User: How can a small helical binder cover exposed hydrophobic side chains while also satisfying the charges around them? That is the problem at this site on a DUF370 domain-containing protein from Eubacteriales.

Target: MFLHIGGDVVVPIKNVIAIMDLESTTLSKDTRDFLAIAEEEGFIENISDDIPKSFIITEIDKKSKIYLSPISSTTLQKRSGFIDGISNVK

Starting minibinder: SEEEEIELILRLLRVFLEMMSTVKSKKSAKIPVKVFLEILEQMVKNSKSPRVLEVAKKVREIISEAEKKFQ

Predicted starting complex, target first:
């Protein structure tokens, strides 16, 4: 099972760890600090030039990637169908 | 299944540890443990499995202790 996360990018659903919201008008300091570190350390993969609406944490064989997706976290969660309990972080 | 829930929790820990190892020598004081703890709580909020909750407890301890080590 694959999840389409924007542009030409699909990921196997079993590699998805979390789907997090970026559409909040006030992102928490914790979320901003997380993304700043992830970018500095090379974990971030931008999918498109559009403003990101969500970020997706993935892992395969001890290698992590964090995708910035133009698709909302709500839409991605509906598409995945198998990710219980993942909620938006502020 | 119970095994799938445990595997997901362990994969979250692996992501956390990879980020910790990458950041460790430079700007480690800003490790975003709260984001990982929030994800963990969402993973287990509806679980009634003692095994899943025990694994989650151990992982929570590991993540929380890492914050202290980088002060």

Reply: The structures and outcomes here all come from computation, with nothing measured at the bench. Binder helix 1 runs across target strand residues I17, I57, E59 and S64 and reaches target F43. Binder helix 2 meets the target helix bearing D30, F34 and I37. This is our initial working design, the reference for each variant. Residues belong to the binder unless I mark them as the target's.

User: What happens with T22Y and V35S?

Reply: The pair gives a predicted loss. Y22, in helix 1, keeps threonine's contacts with target E41 and F43, but S35, in helix 2, only grazes target D30 and F34, where valine rested. Reduced hydrophobic cover may contribute.

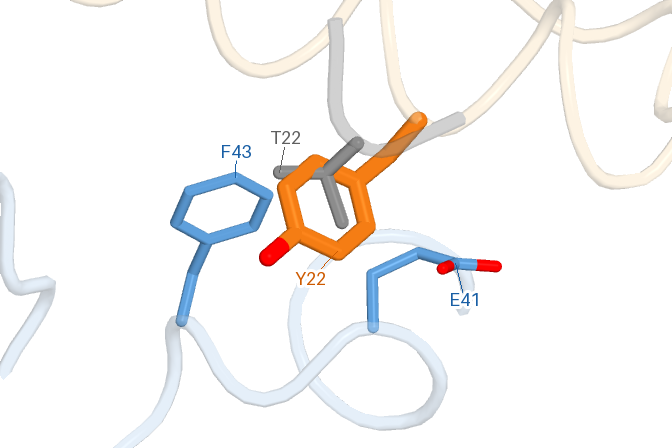
T22Y beside target E41 and F43, with the old side chain gray, the new one orange and target residues blue. Here and below, any dashes link polar atoms that lie close in one sampled model; only those that persist from model to model count as bonds in the text.

User: What about L8F, R11K and K45Y?

Reply: The prediction is essentially unchanged. F8 moves from target I17 to target K14. K11 loses arginine's hydrogen bonds to the target backbone but keeps the salt bridge to target E59, which may suffice. Y45 finds no lasting partner.

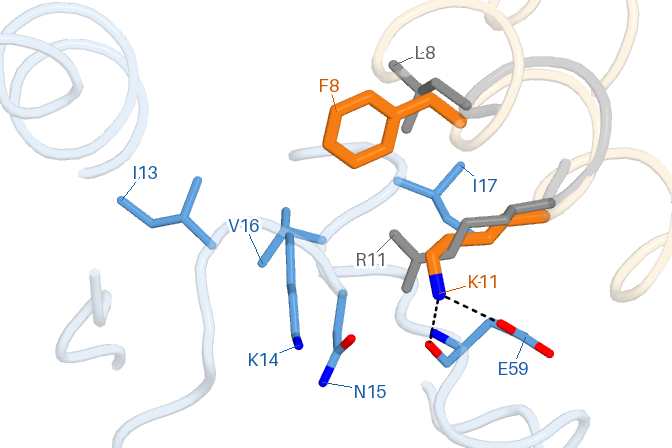
R11K and L8F with target K14, N15, I17 and E59.

User: And L12V, F36N and E38L?

Reply: They bring a large predicted loss, with no reliable placement of the binder. Previously L12 touched target I17 and F36 touched target F34, while E38 had no stable contact. Replacing an aromatic ring with a polar amide could weaken the interface or the fold.

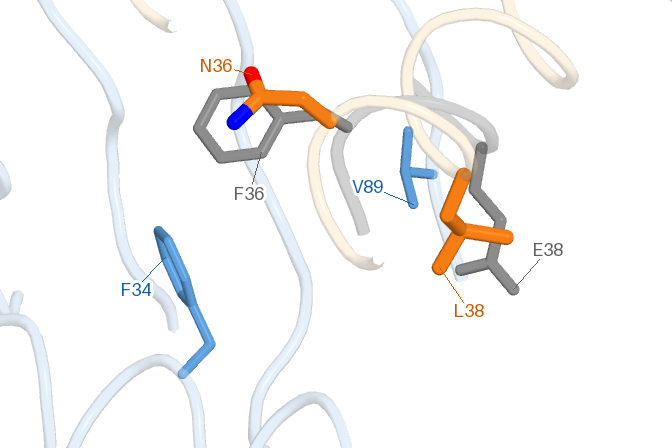
E38L and F36N with target F34 and V89.

User: How do V15I, E18Q and M20I fare?

Reply: The calculation shows no real preference. I15 keeps target S64 but trades target I57 and E59 for target I17. Q18 hydrogen-bonds to the backbone of target K62, perhaps offsetting the loss of glutamate's bonds to target S64. Position 20 stays out of steady contact.

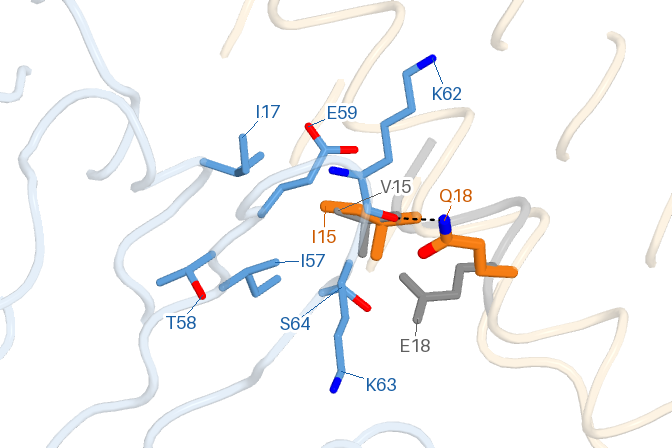
V15I and E18Q with target I17, I57, K62 and S64.

User: Suppose the swaps are L12Q, E18D and V35K.

Reply: That variant is strongly disfavored by the calculation. Q12 still meets target I17, and D18 still bonds to target S64. K35 adds a hydrogen bond to target T31, while I39 leaves target A18. Placing an amide and a charge against hydrophobic target I17 and F34 may be costly.

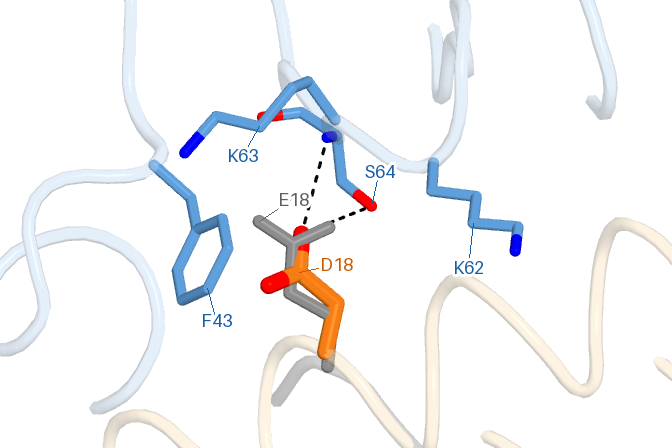
E18D with target F43, K63 and S64.

User: What if E18D comes with K30I and K34H?

Reply: Predicted binding holds about level. The shorter D18 keeps target F43 and a hydrogen bond to target S64, though not to its backbone. I30 still skims target I37, and H34 still meets target D30. Aspartate thus seems tolerable, pointing toward the other swaps in the previous variant.

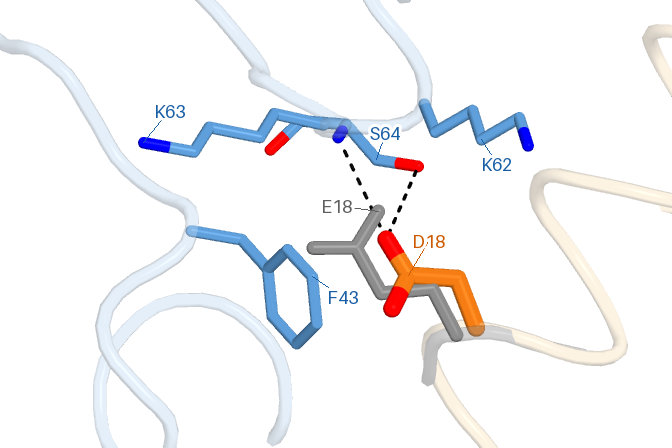
E18D near target F43, K62 and S64.

User: What do M19I and T22S do?

Reply: They give a predicted gain, and both enter the working design. In helix 1, I19 keeps target F34 and F43 while releasing target A38. S22 retains threonine's contacts and adds a hydrogen bond to target E41. The stiffer, branched isoleucine may suit the aromatic patch, though the effects are not separated.

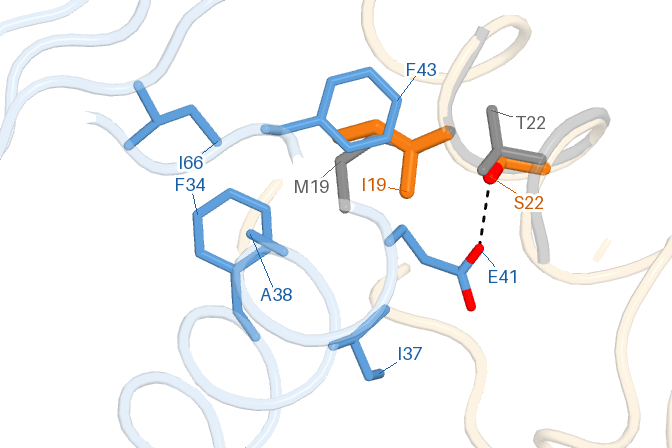
M19I and T22S with target F34, A38, E41 and F43.

User: From there, what about R11D, V15M and Q42M?

Reply: A large predicted loss follows, and the binding arrangement becomes uncertain. R11 had paired with target E59, so aspartate could repel it. Methionine might also crowd valine's place against target I57, E59 and S64. Q42 had only brushed target D84 and I86.

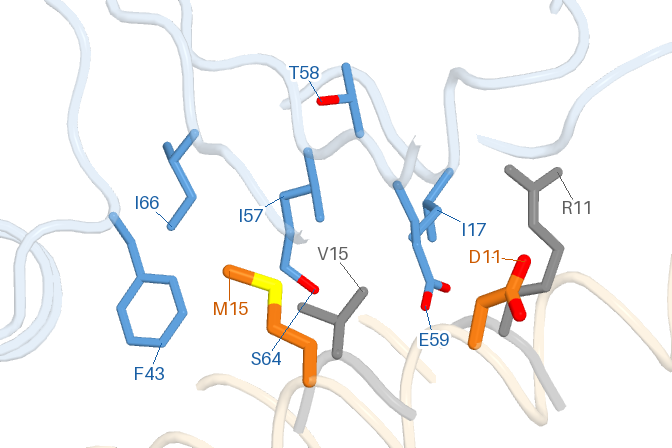
V15M and R11D with target I17, I57, E59 and S64.

User: And L8G, E18W and P32L?

Reply: The calculation heavily disfavors them. Glycine gives up most of leucine's contact with target I17. W18 lies against target S64 without glutamate's hydrogen bonds, and L32 keeps target F34 but loses target I37. The cost may be spread over both helices.

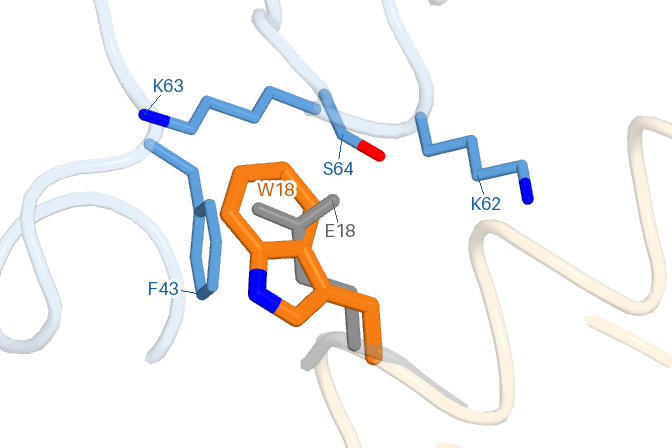
E18W with target F43, K63 and S64.

User: How does V15H do alongside E18D?

Reply: The predicted loss is large. H15 gains hydrogen bonds to target S64 and the backbone of target T58, while D18 loses its bond to the backbone of target S64. Since E18D is tolerated in another variant, histidine is the likelier cause: its new bonds may not repay burying a polar ring.

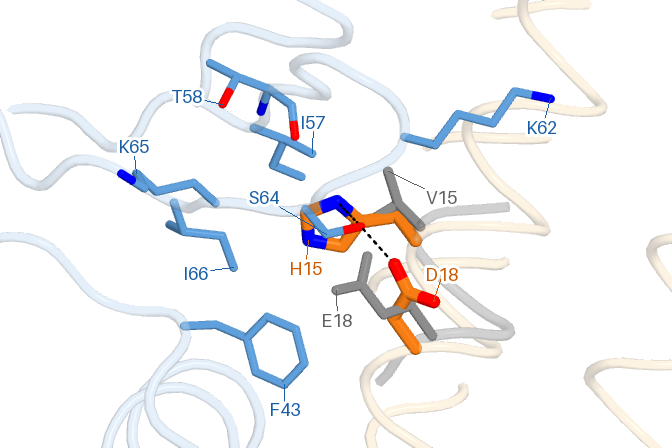
V15H and E18D with target F43, I57, T58 and S64.

User: What comes of L12I and E18F?

Reply: This pair is sharply disfavored by the calculation. I12 preserves contact with target I17. F18 keeps glutamate's neighbors, but its ring cannot hydrogen-bond to target S64. V15 also loses target I57, and S22 its bond to target E41, suggesting that helix 1 sits less well.

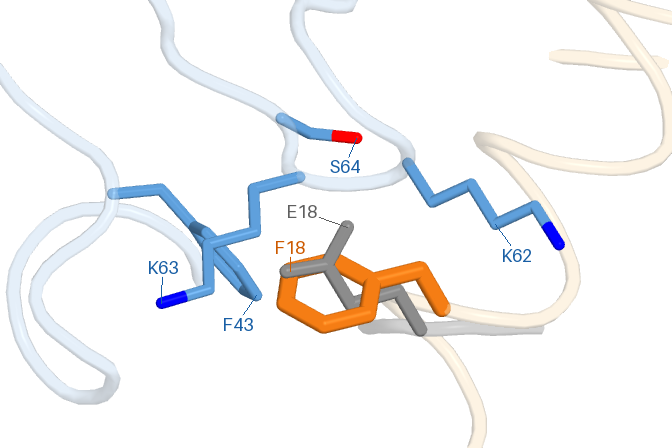
E18F beside target F43, K63 and S64.

User: And E18F with K30T and K45E?

Reply: That is a predicted loss. T30 remains marginal at target I37, and position 45 has no steady partner before or after. The bonds to target S64 and the V15 contact with target I57 vanish again, which casts suspicion on the shared phenylalanine.

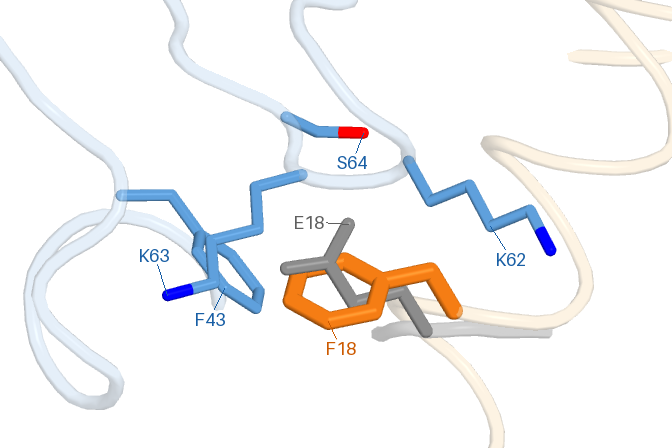
E18F near target F43, K62 and S64.

User: What about R11T, R14K and V23R?

Reply: Together they produce a large predicted loss. T11 touches target I17 and E59 but lacks arginine's salt bridge and backbone hydrogen bonds. Binder K14 sits near the like charge of target K62, while loop residue R23 still meets target E41. Poorer charge matching is a plausible reason.

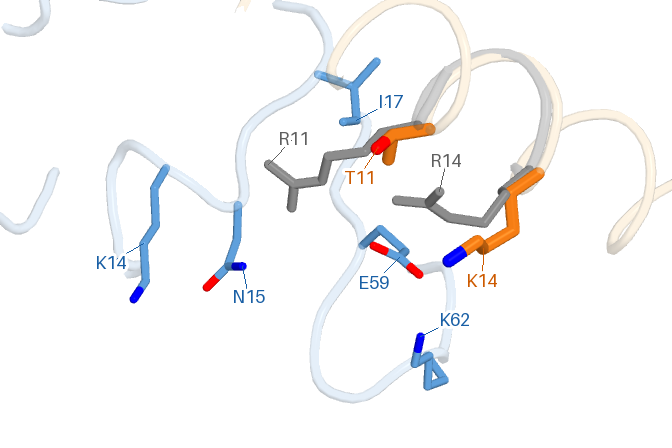
R11T and R14K with target K14, I17, E59 and K62.

User: How about L12T and R14N?

Reply: Neither a gain nor a loss is predicted. T12 maintains contact with target I17, and N14 settles against target E59, which arginine only skimmed. R11 loses target I17 and its bond to the backbone of target E59, but its salt bridge survives and may help preserve the interface.

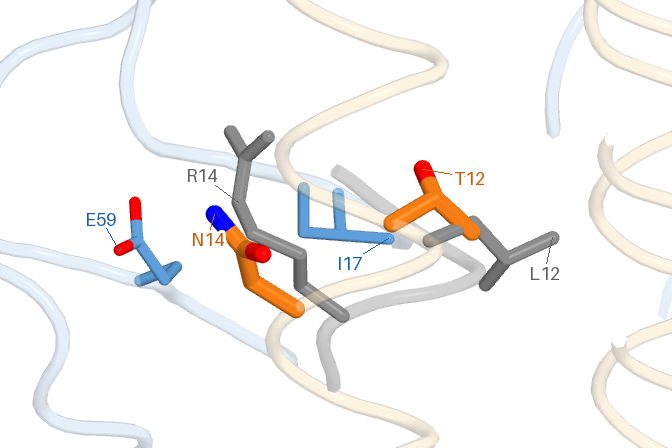
R14N and L12T with target I17 and E59.

User: What follows from S22T, S25T and L37K?

Reply: The calculation finds little difference. Restoring T22 removes the hydrogen bond to target E41 while preserving contact with target E41 and F43. Positions 25 and 37 have no lasting partners either way. The serine's bond therefore looks dispensable, hinting that I19 matters more in the earlier gain without proving it.

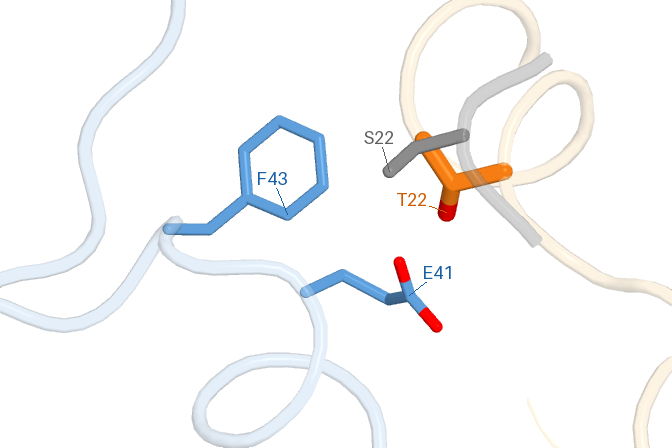
S22T beside target E41 and F43.

User: Suppose we take R11K, E18W and K26L.

Reply: They are strongly disfavored by the calculation, and the binder shifts position. Here K11 loses the salt bridge to target E59, and W18 retains only target F43. L26 exchanges a salt bridge with target E41 for contact with target I37. These polar losses may add up, even though R11K is tolerated elsewhere.

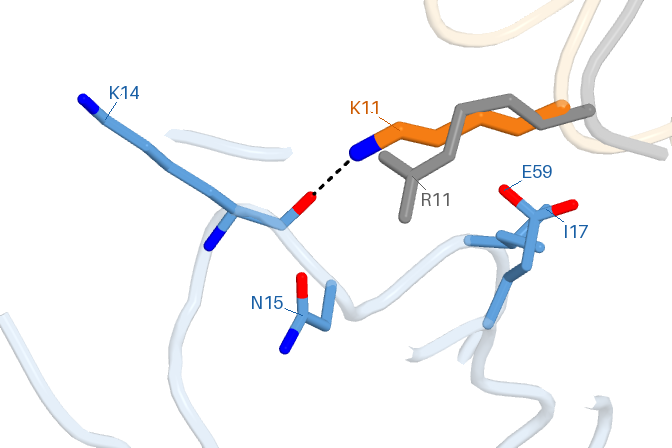
R11K with target K14, I17 and E59.

User: What do V35Y and K45H give?

Reply: They give a predicted loss. Tyrosine keeps valine's partners and also reaches target M20, T31 and F55, but I39 loses target A18 and M20. H45 remains without a steady partner. The ring may gain its contacts at the expense of its neighbor's useful packing.

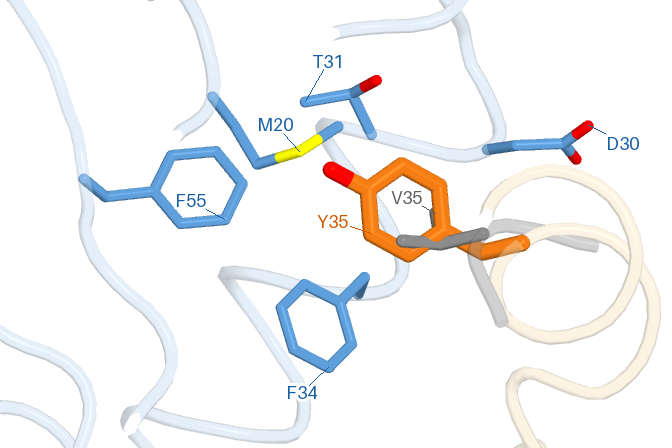
V35Y with target M20, D30, T31, F34 and F55.

User: And P32W with M43N?

Reply: The result is a large predicted loss. W32 spreads over target F34, A38, F43 and I66 and bonds to target E41. N43 bonds to the backbone of target I86 and S87, where methionine made little contact. However, the binder moves, parting L8 from target I17 and breaking R11's bonds to target E59, which probably outweighs the additions.

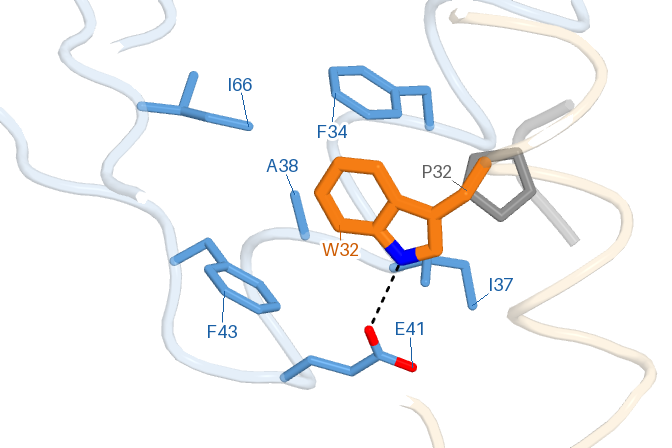
P32W with target F34, A38, E41, F43 and I66.

User: How do S28K, P32T and N46E fare?

Reply: They are favored by the calculation and join the working design. Where serine had no stable partner, K28 in helix 2 lies along target I37 and forms a salt bridge with target E40. T32 keeps target F34 but releases target I37, while I31 gains target D30, D33 and F34. This may outweigh the lost salt bridge from K26 to target E41 and the placement of E46 near the like charge of target D84. No swap can take sole credit.

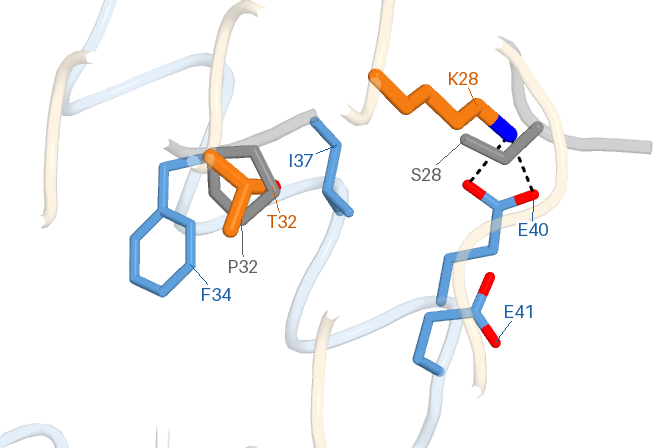
P32T and S28K with target F34, I37, E40 and E41.

User: Which design comes out best overall?

Reply: The one carrying M19I, T22S, S28K, P32T and N46E. It shows a large predicted gain over the start, with a confidently modelled interface.

Its sequence: SEEEEIELILRLLRVFLEIMSSVKSKKKAKITVKVFLEILEQMVKESKSPRVLEVAKKVREIISEAEKKFQ

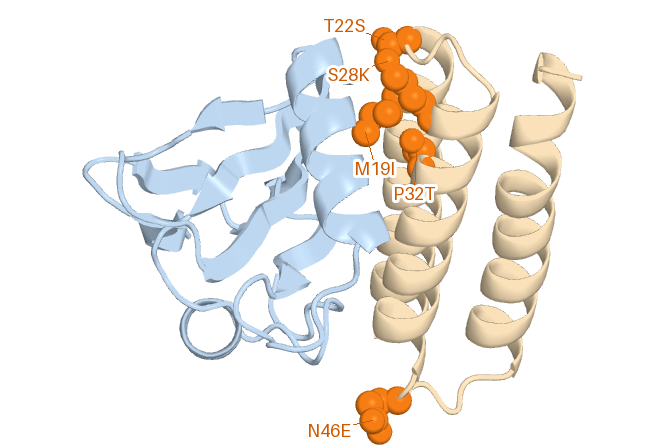
The final complex, with the target pale blue, the binder pale orange and side chains that differ from the start as orange spheres.

User: So what does this target want from a binder?

Reply: The predictions favor hydrophobic cover bordered by matched polar groups. On helix 1, that means L8 and L12 against target I17, a compact aliphatic residue at 15 against the target strands, and I19 against target F34 and F43. Position 11 appears to need a long, positive side chain reaching target E59. Position 18 suits a modest hydrogen-bonding group near target S64, and position 22 a small one near target E41.

On helix 2, they favor I31, T32, V35 and F36 around target F34, I39 on target M20, and a lysine at 28 reaching target E40.

Disfavored variants include those with aromatic rings at 18, 32 or 35, histidine at 15, polar replacements at 35 or 36, or no positive charge at 11. Because the swaps come in groups, these preferences remain inferences. Overall, the predictions argue against adding contacts that displace the existing packing and the pairing with target E59.